# Editing a nanobody against a Daphnia peptidylprolyl isomerase

Target, a Daphnia peptidylprolyl isomerase: MKNFFKLPFALLFLLIAVKAQEQQLIIEVLYLPTDCPIKSQNLDILTTDYTGTLENGTVFDSSVGGEPFSFTLGVGEVIKGWDMGLLDMCVTERRKLTIPPSLAYGEQGTSDGVIPPNATIIFDVELLGINRP

Starting nanobody, numbered sequentially along its chain: EVQLVESGGGVVQPGGSLRLSCVASRIIAILPDVAWYRQTPGNQRDWLATITTEGTTNYADSVKGRFTVSRDNAKNTVYLQMNSLRPEDTALYYCRDISKDYWGQGTLVTVSS

Structure prediction before any mutation:
């Protein structure tokens, strides 16, 4: 027997929680290789190429054409949206990450104003390599 | 790796003040525990101050009371406030992730009349 009384209230609490956190992290797989012998996990050292844009399409940062960016996954070396969004990823896989402010730069944005307050930001990320210590 | 970038150097008279800034070169990177160093030509880099991600600070005796390291985690920036500057403070100043062996280009501070 489903509790009709609880379903409306549970949906209401879920909607309130979603609005309070702005939006969810959205992960879109743009390219998935057929050969994926290992997938990224926490504590892996990931090497990436990326381009970051604001919702209006303005590019605020990119590693493309320069040095790839390496970091340790899952330890807070990068914004939360990256630690969450680059998990379980194949080498050569590309993802589009749409990252809400709560998982990026929040209400304050960045000190140089490049990322404004309460900004959703978008990354196109290619995983170039995994180094598992 | 995350690279740190120094700024805010310049020319100042003795007794003056400057505030240096330290930011990550990649906007996605979160500033780690940070240490400030300085170097004069032909010498080793001298440690000045350290600040942890939690805000705990330590200072070298040579700058204690004149220099203050601080961080603004919301702005992802570390500062070195330098007061009562002396000619011997003239140096190239670096901020560094204490867990990494990486050095930026530094920011030049010149104290001269």
């Amino acid at each position: 027997m489903k509790n009709f009384f609880k379903l409306p209230f549970a949906l209401l609490f879920l909607l309130i929680a979603v609005k309070a956190q702005e939006q969810q992290l959205i992960i879109e797989v743009l390219y998935l290789p057929t050969d994926c012998p290992i997938k990224s996990q926490n504590l892996d050292i990931l090497t990436t190429d990326y381009t970051g844009t604001l919702e209006n399409g303005t590019v605020f940062d990119s590693s493309v054409g320069g040095e790839p960016f390496s970091f340790t996954l899952g330890v807070g070396e990068v914004i939360k949206g990256w630690d969450m969004g680059l998990l379980d990823m194949c080498v050569t896989e590309r993802r589009k990450l749409t990252i809400p402010p709560s998982l990026a730069y929040g209400e304050q944005g960045t000190s140089d104003g490049v990322i404004p307050p309460n900004a959703t930001i978008i990354f196109d990320v290619e995983l170039l390599g995994i180094n598992r210590p | 790796e995350v690279q740190l970038v120094e700024s805010g150097g310049g020319v100042v008279q003795p007794g003056g003040s400057l505030r240096l800034s330290c930011v990550a070169s990649r906007i996605i990177a979160i500033l780690p525990d940070v240490a400030w160093y300085r170097q004069t030509p032909g010498n080793q880099r001298d440690w000045l101050a350290t600040i942890t991600t939690e805000g705990t600070t330590n200072y070298a005796d040579s700058v204690k009371g004149r220099f203050t390291v601080s961080r603004d985690n919301a702005k992802n920036t570390v500062y070195l406030q330098m007061n009562s500057l002396r000619p011997e403070d003239t140096a190239l100043y670096y901020c560094r992730d204490i867990s990494k062996d990486y050095w930026g280009q530094g920011t030049l501070v010149t104290v001269s009349s």

None of these binders has been made or tested, so all structures and binding effects are computed predictions.

## CDR1 and the target's aromatic pocket

Would the R26I/I27R/I28F variant bind more weakly than the starting design, or more strongly? More weakly, the prediction says. In the binder's CDR1, I26 loses arginine's salt bridge to target D61 and its hydrogen bonds to the target backbone at S62 and E67. R27 gains a salt bridge to target D112 but gives up contact with T110 and I115, while F28 adds contacts in the pocket lined by target Y50, F69, W82 and F123. No single edit can be blamed, and the start remains the parent sequence.

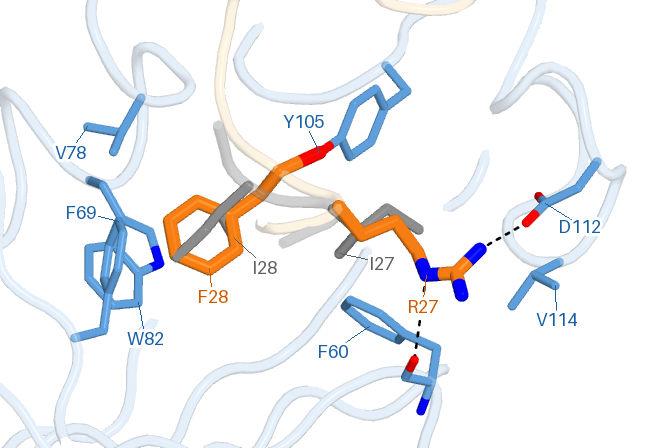
I27R and I28F near target F60, W82 and D112, with old side chains gray, new ones orange and target residues blue. These views use one predicted model apiece and draw its polar contacts as dashes; the text follows the consensus of the predictions, so the two can differ.

Is it true that I28Y would leave binding unaffected? No, predicted binding drops sharply. Binder I28 sits among the target's aromatic rings, with backbone hydrogen bonds to target I79 and Y105. The tyrosine variant cannot be placed reliably, perhaps because a rigid ring with a polar tip suits this greasy pocket poorly.

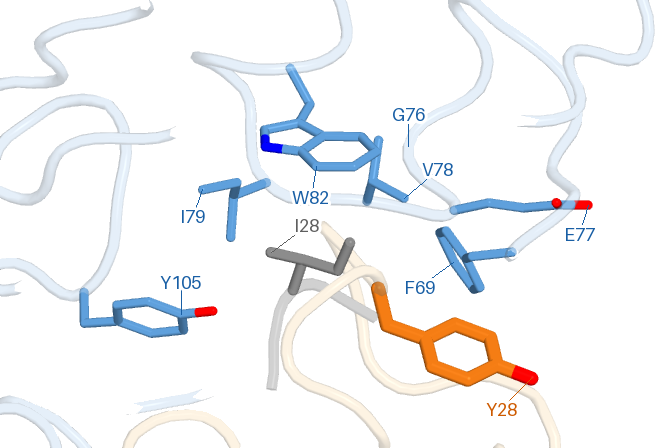
I28Y, laid onto the earlier design's pose, near target F69, I79 and W82.

## The two ends of CDR1

Is V34M an edit I'd regret ordering? Not really; predicted binding is about the same. Neither valine nor methionine at this end of the binder's CDR1 keeps steady contact with the target. The parent sequence stays as it is.

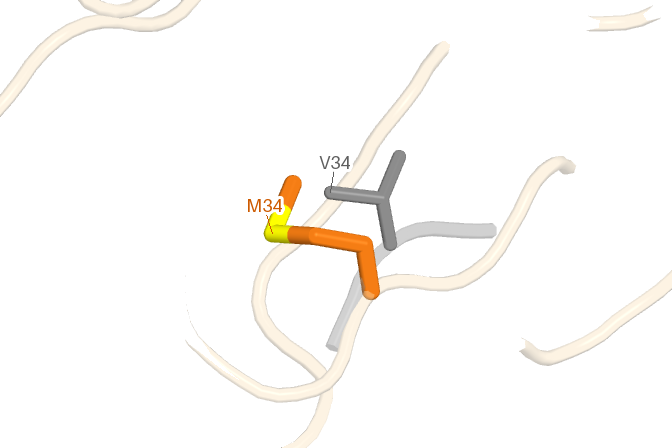
V34M, with no target residue close enough to draw.

With R26K, is binding tightened or loosened? Loosened, by the look of the model. Lysine keeps the positive charge, yet of the binder arginine's contacts with target D61, S62, S63, E67 and F69, only the one with F69 survives. Arginine's broad guanidinium group can donate hydrogen bonds in several directions, which probably matters more than charge alone.

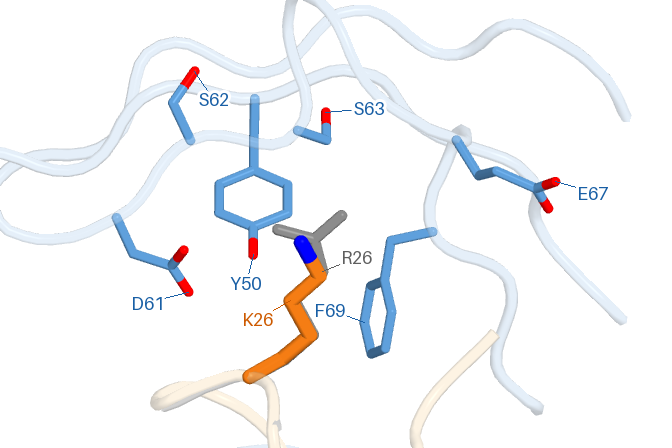
R26K near target D61, S62, E67 and F69.

Is R26F worth making? Probably not; binding is predicted to fall steeply. Phenylalanine cannot supply the binder arginine's salt bridge or hydrogen bonds, and the model finds no dependable placement for the variant.

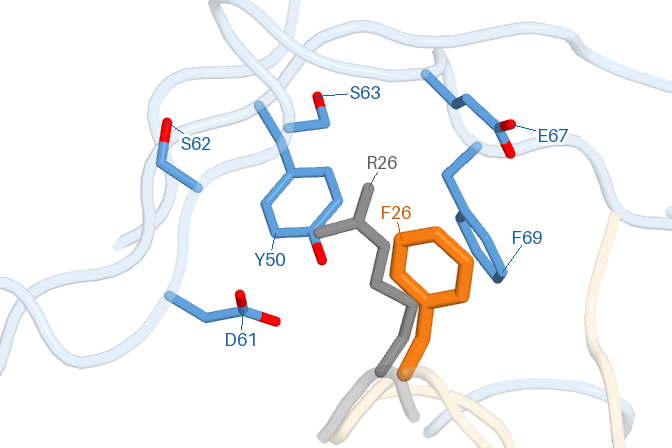
R26F near target Y50, D61 and F69.

Is the I27S variant predicted to bind more strongly? No, it appears to bind more weakly. Binder I27 rests against target F60, D61, Y105, T110, V114 and I115. Serine stays beside F60 and adds hydrogen bonds to D61, but no longer reaches T110, V114 or I115. The new polar bonds apparently fail to repay the lost hydrophobic contact.

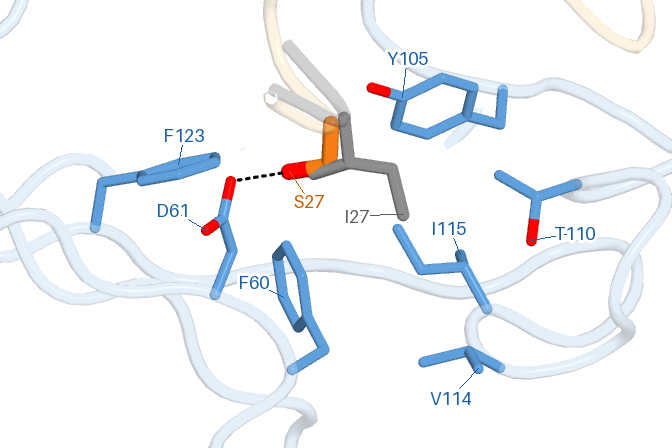
I27S near target F60, D61, V114 and I115.

Would P32S/D33N/V34A weaken binding or strengthen it? Probably neither; the predictions are roughly equal. None of these binder CDR1 positions holds steady contact with the target, before or after. Elsewhere, binder N76 gains a hydrogen bond to target Y105 and binder R26 loses one to the backbone of target E67. The edits are not carried forward.

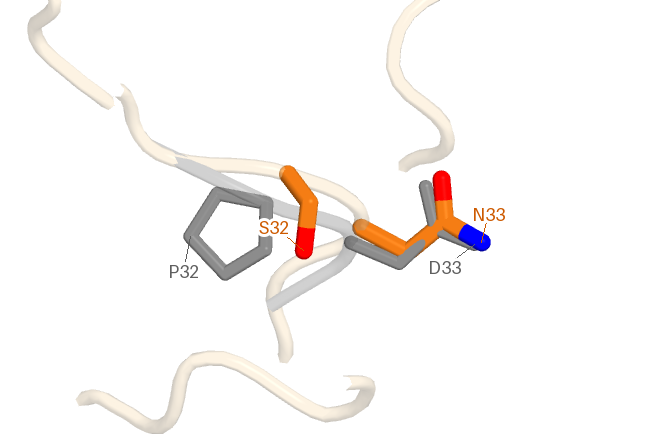
P32S and D33N, with no target residue close enough to draw.

## The target surface around D61 and F69

Is it true that R26K/I27V/I30V would leave binding unaffected? No, a large drop is predicted. Binder K26 again touches only target F69, V27 loses target T110 and V114, and V30 keeps target E77 and V78 but falls short of I79. The result is worse than R26K alone, suggesting that one or both valines add to the cost here.

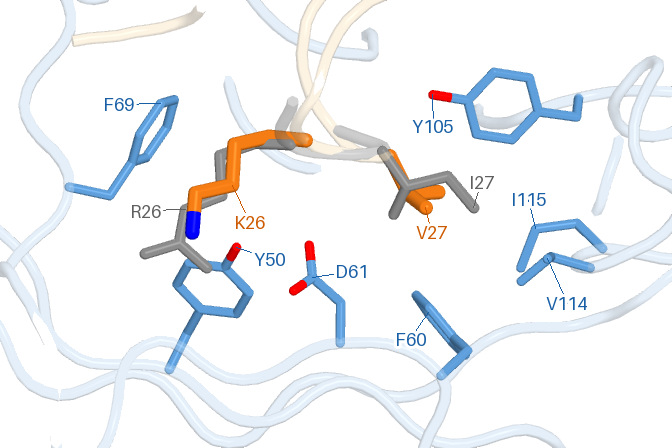
R26K and I27V near target F60, D61, F69 and I115.

Would I regret ordering R26S? Probably; predicted binding gets much worse, and the complex has no trustworthy arrangement. Serine is polar, but likely too short to span the distance from binder position 26 to the target groups that arginine reaches.

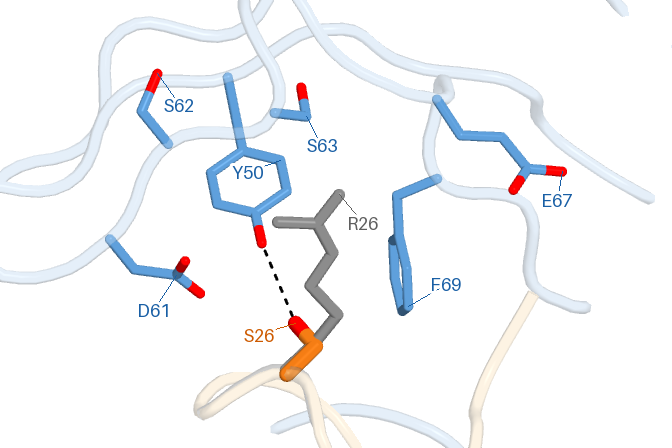
R26S near target D61, S62 and E67.

Does R26L tighten binding or loosen it? It loosens it greatly in the prediction. Leucine offers the binder hydrophobic bulk but no side-chain donors for the target's carboxylate and backbone oxygens. Its new contacts are unknown because the placement is uncertain.

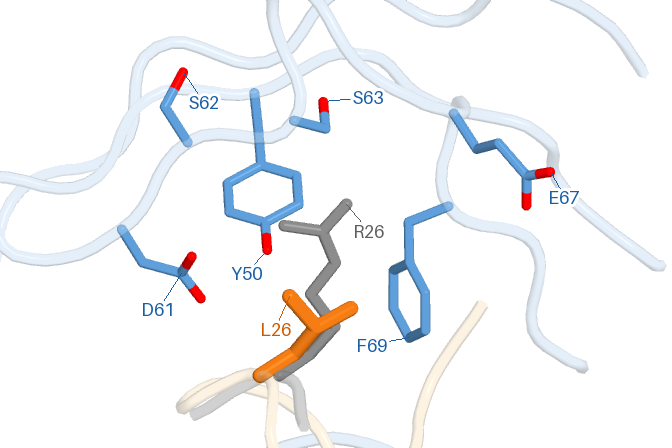
R26L near target D61, S63 and F69.

Is R26M worth a try? Probably not; a large loss of binding is expected, again without a reliable model of the complex. Methionine mimics the flexible stem of binder R26 but lacks its charged head, so length and flexibility seem insufficient. The starting design is still the parent sequence.

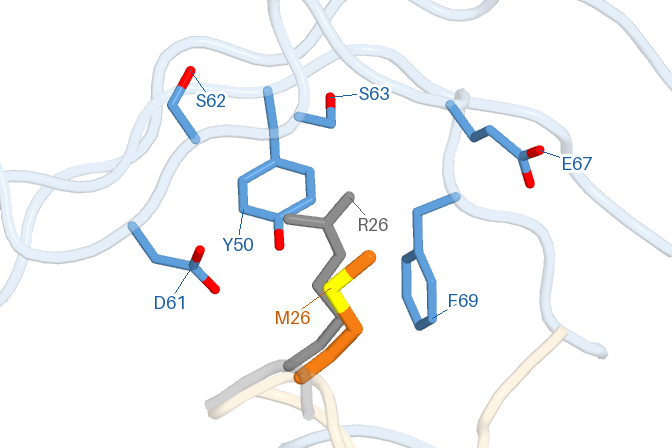
R26M near target D61, S62 and E67.

## The pocket and its rim

Is the I27V/I28M/I30L variant predicted to bind more strongly? Yes, it appears to, and it becomes the parent sequence. Binder M28 keeps the aromatic contacts and adds target V78 and I79, plausibly because an unbranched, flexible chain can follow the pocket's shape. L30 retains target E77, V78 and I79 and also reaches Y105. V27 touches less than isoleucine did, but holds target F60 and I115 and adds a backbone hydrogen bond to D61. Binder A29 now meets target F69, and binder N76 hydrogen-bonds to target Y105. The gain belongs to the edits as a set.

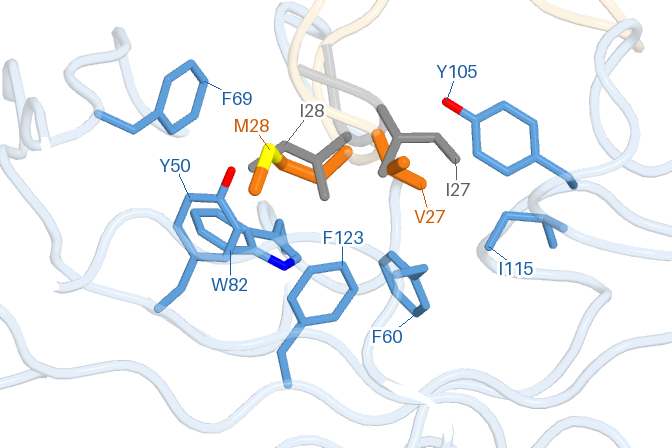
I27V and I28M near target Y50, F60, W82 and F123.

Would L30A bind more weakly than the new parent sequence, or more strongly? Far more weakly, according to the model. Binder A30 keeps the backbone hydrogen bond to target E77 but cannot reach I79 or Y105, and neighboring binder M28 loses target V78. A larger hydrophobic side chain seems necessary to cover this rim, so leucine stays.

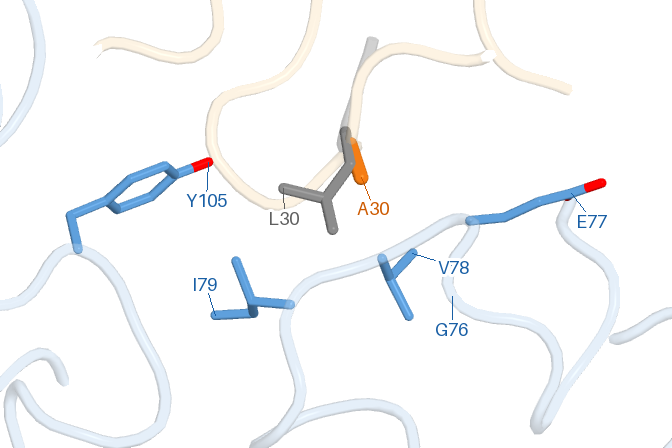
L30A near target E77, V78, I79 and Y105.

Is it true that A29Y would leave binding unaffected? No, predicted binding rises, and the edit joins the parent sequence. Binder position 29 touches target F69 both before and after, though a ring may offer it more surface than a methyl group does. Binder K100, in CDR3, regains the salt bridge to target E77 seen in the starting design. Meanwhile binder R26 loses target D61, S62 and S63, so that particular salt bridge appears dispensable here. These mixed changes only partly explain the gain.

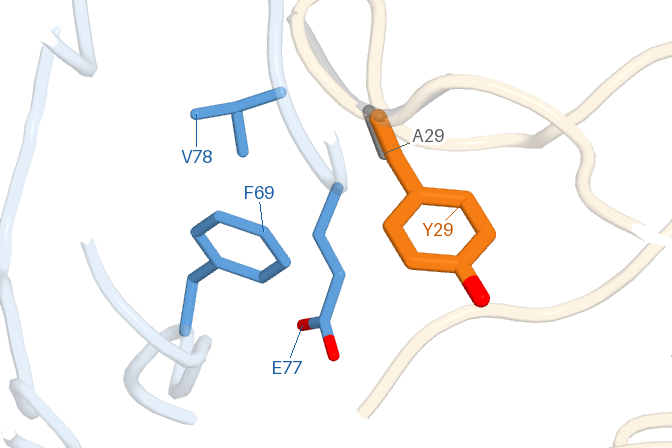
A29Y near target F69, E77 and V78.

Is M28Y something I'd regret ordering? Probably; predicted binding is much worse. Binder Y28 hydrogen-bonds to target Y50 but loses methionine's side-chain contacts with V78 and I79. Binder R26 recovers target D61 while letting go of Y50 and E67. As with I28Y, tyrosine seems a poor fit for the pocket, and the edit is dropped.

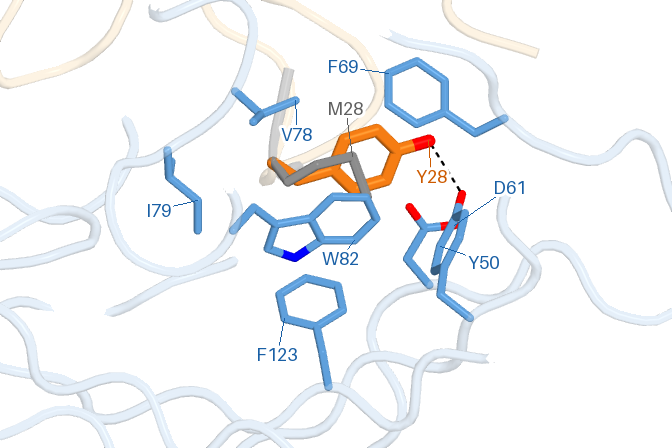
M28Y near target Y50, V78, I79 and W82.

## What this target wants

The best design carries I27V/I28M/A29Y/I30L. It is predicted to bind far better than the start, with a confidently modelled interface.

Final sequence: EVQLVESGGGVVQPGGSLRLSCVASRVMYLLPDVAWYRQTPGNQRDWLATITTEGTTNYADSVKGRFTVSRDNAKNTVYLQMNSLRPEDTALYYCRDISKDYWGQGTLVTVSS

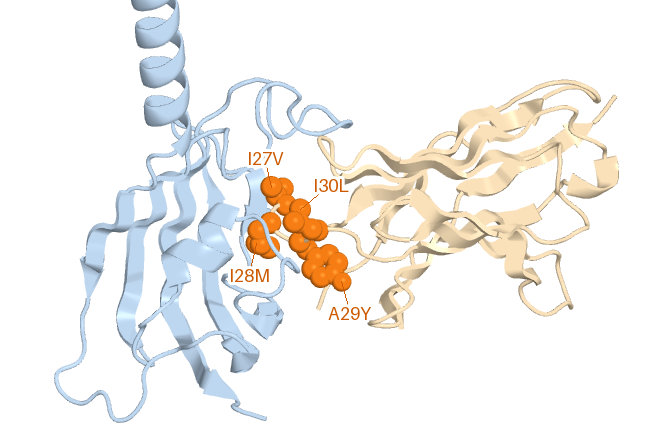
The final complex, with the target pale blue, the binder pale orange and side chains that differ from the start as orange spheres.

The predictions favor an interface carried by binder positions 26 to 30, with backbone hydrogen bonds to target D61, E77, I79 and Y105. Position 26 needs arginine, which in the final design hydrogen-bonds to target Y50 and the E67 backbone. Position 27 suits a branched hydrophobic residue against target F60 and I115, and position 28 a nonpolar chain such as methionine in the aromatic pocket. Tyrosine is favored at 29 beside target F69, and leucine at 30 over target V78 and I79. Binder framework residues 74 to 77 add support at target Y105, Q108 and S111, and binder K100 pairs with target E77, though none of these was edited.

The predictions argue against replacing binder R26, even with lysine, and against serine at 27, tyrosine at 28 or alanine at 30. The edits tried at binder positions 32 to 34 make little predicted difference.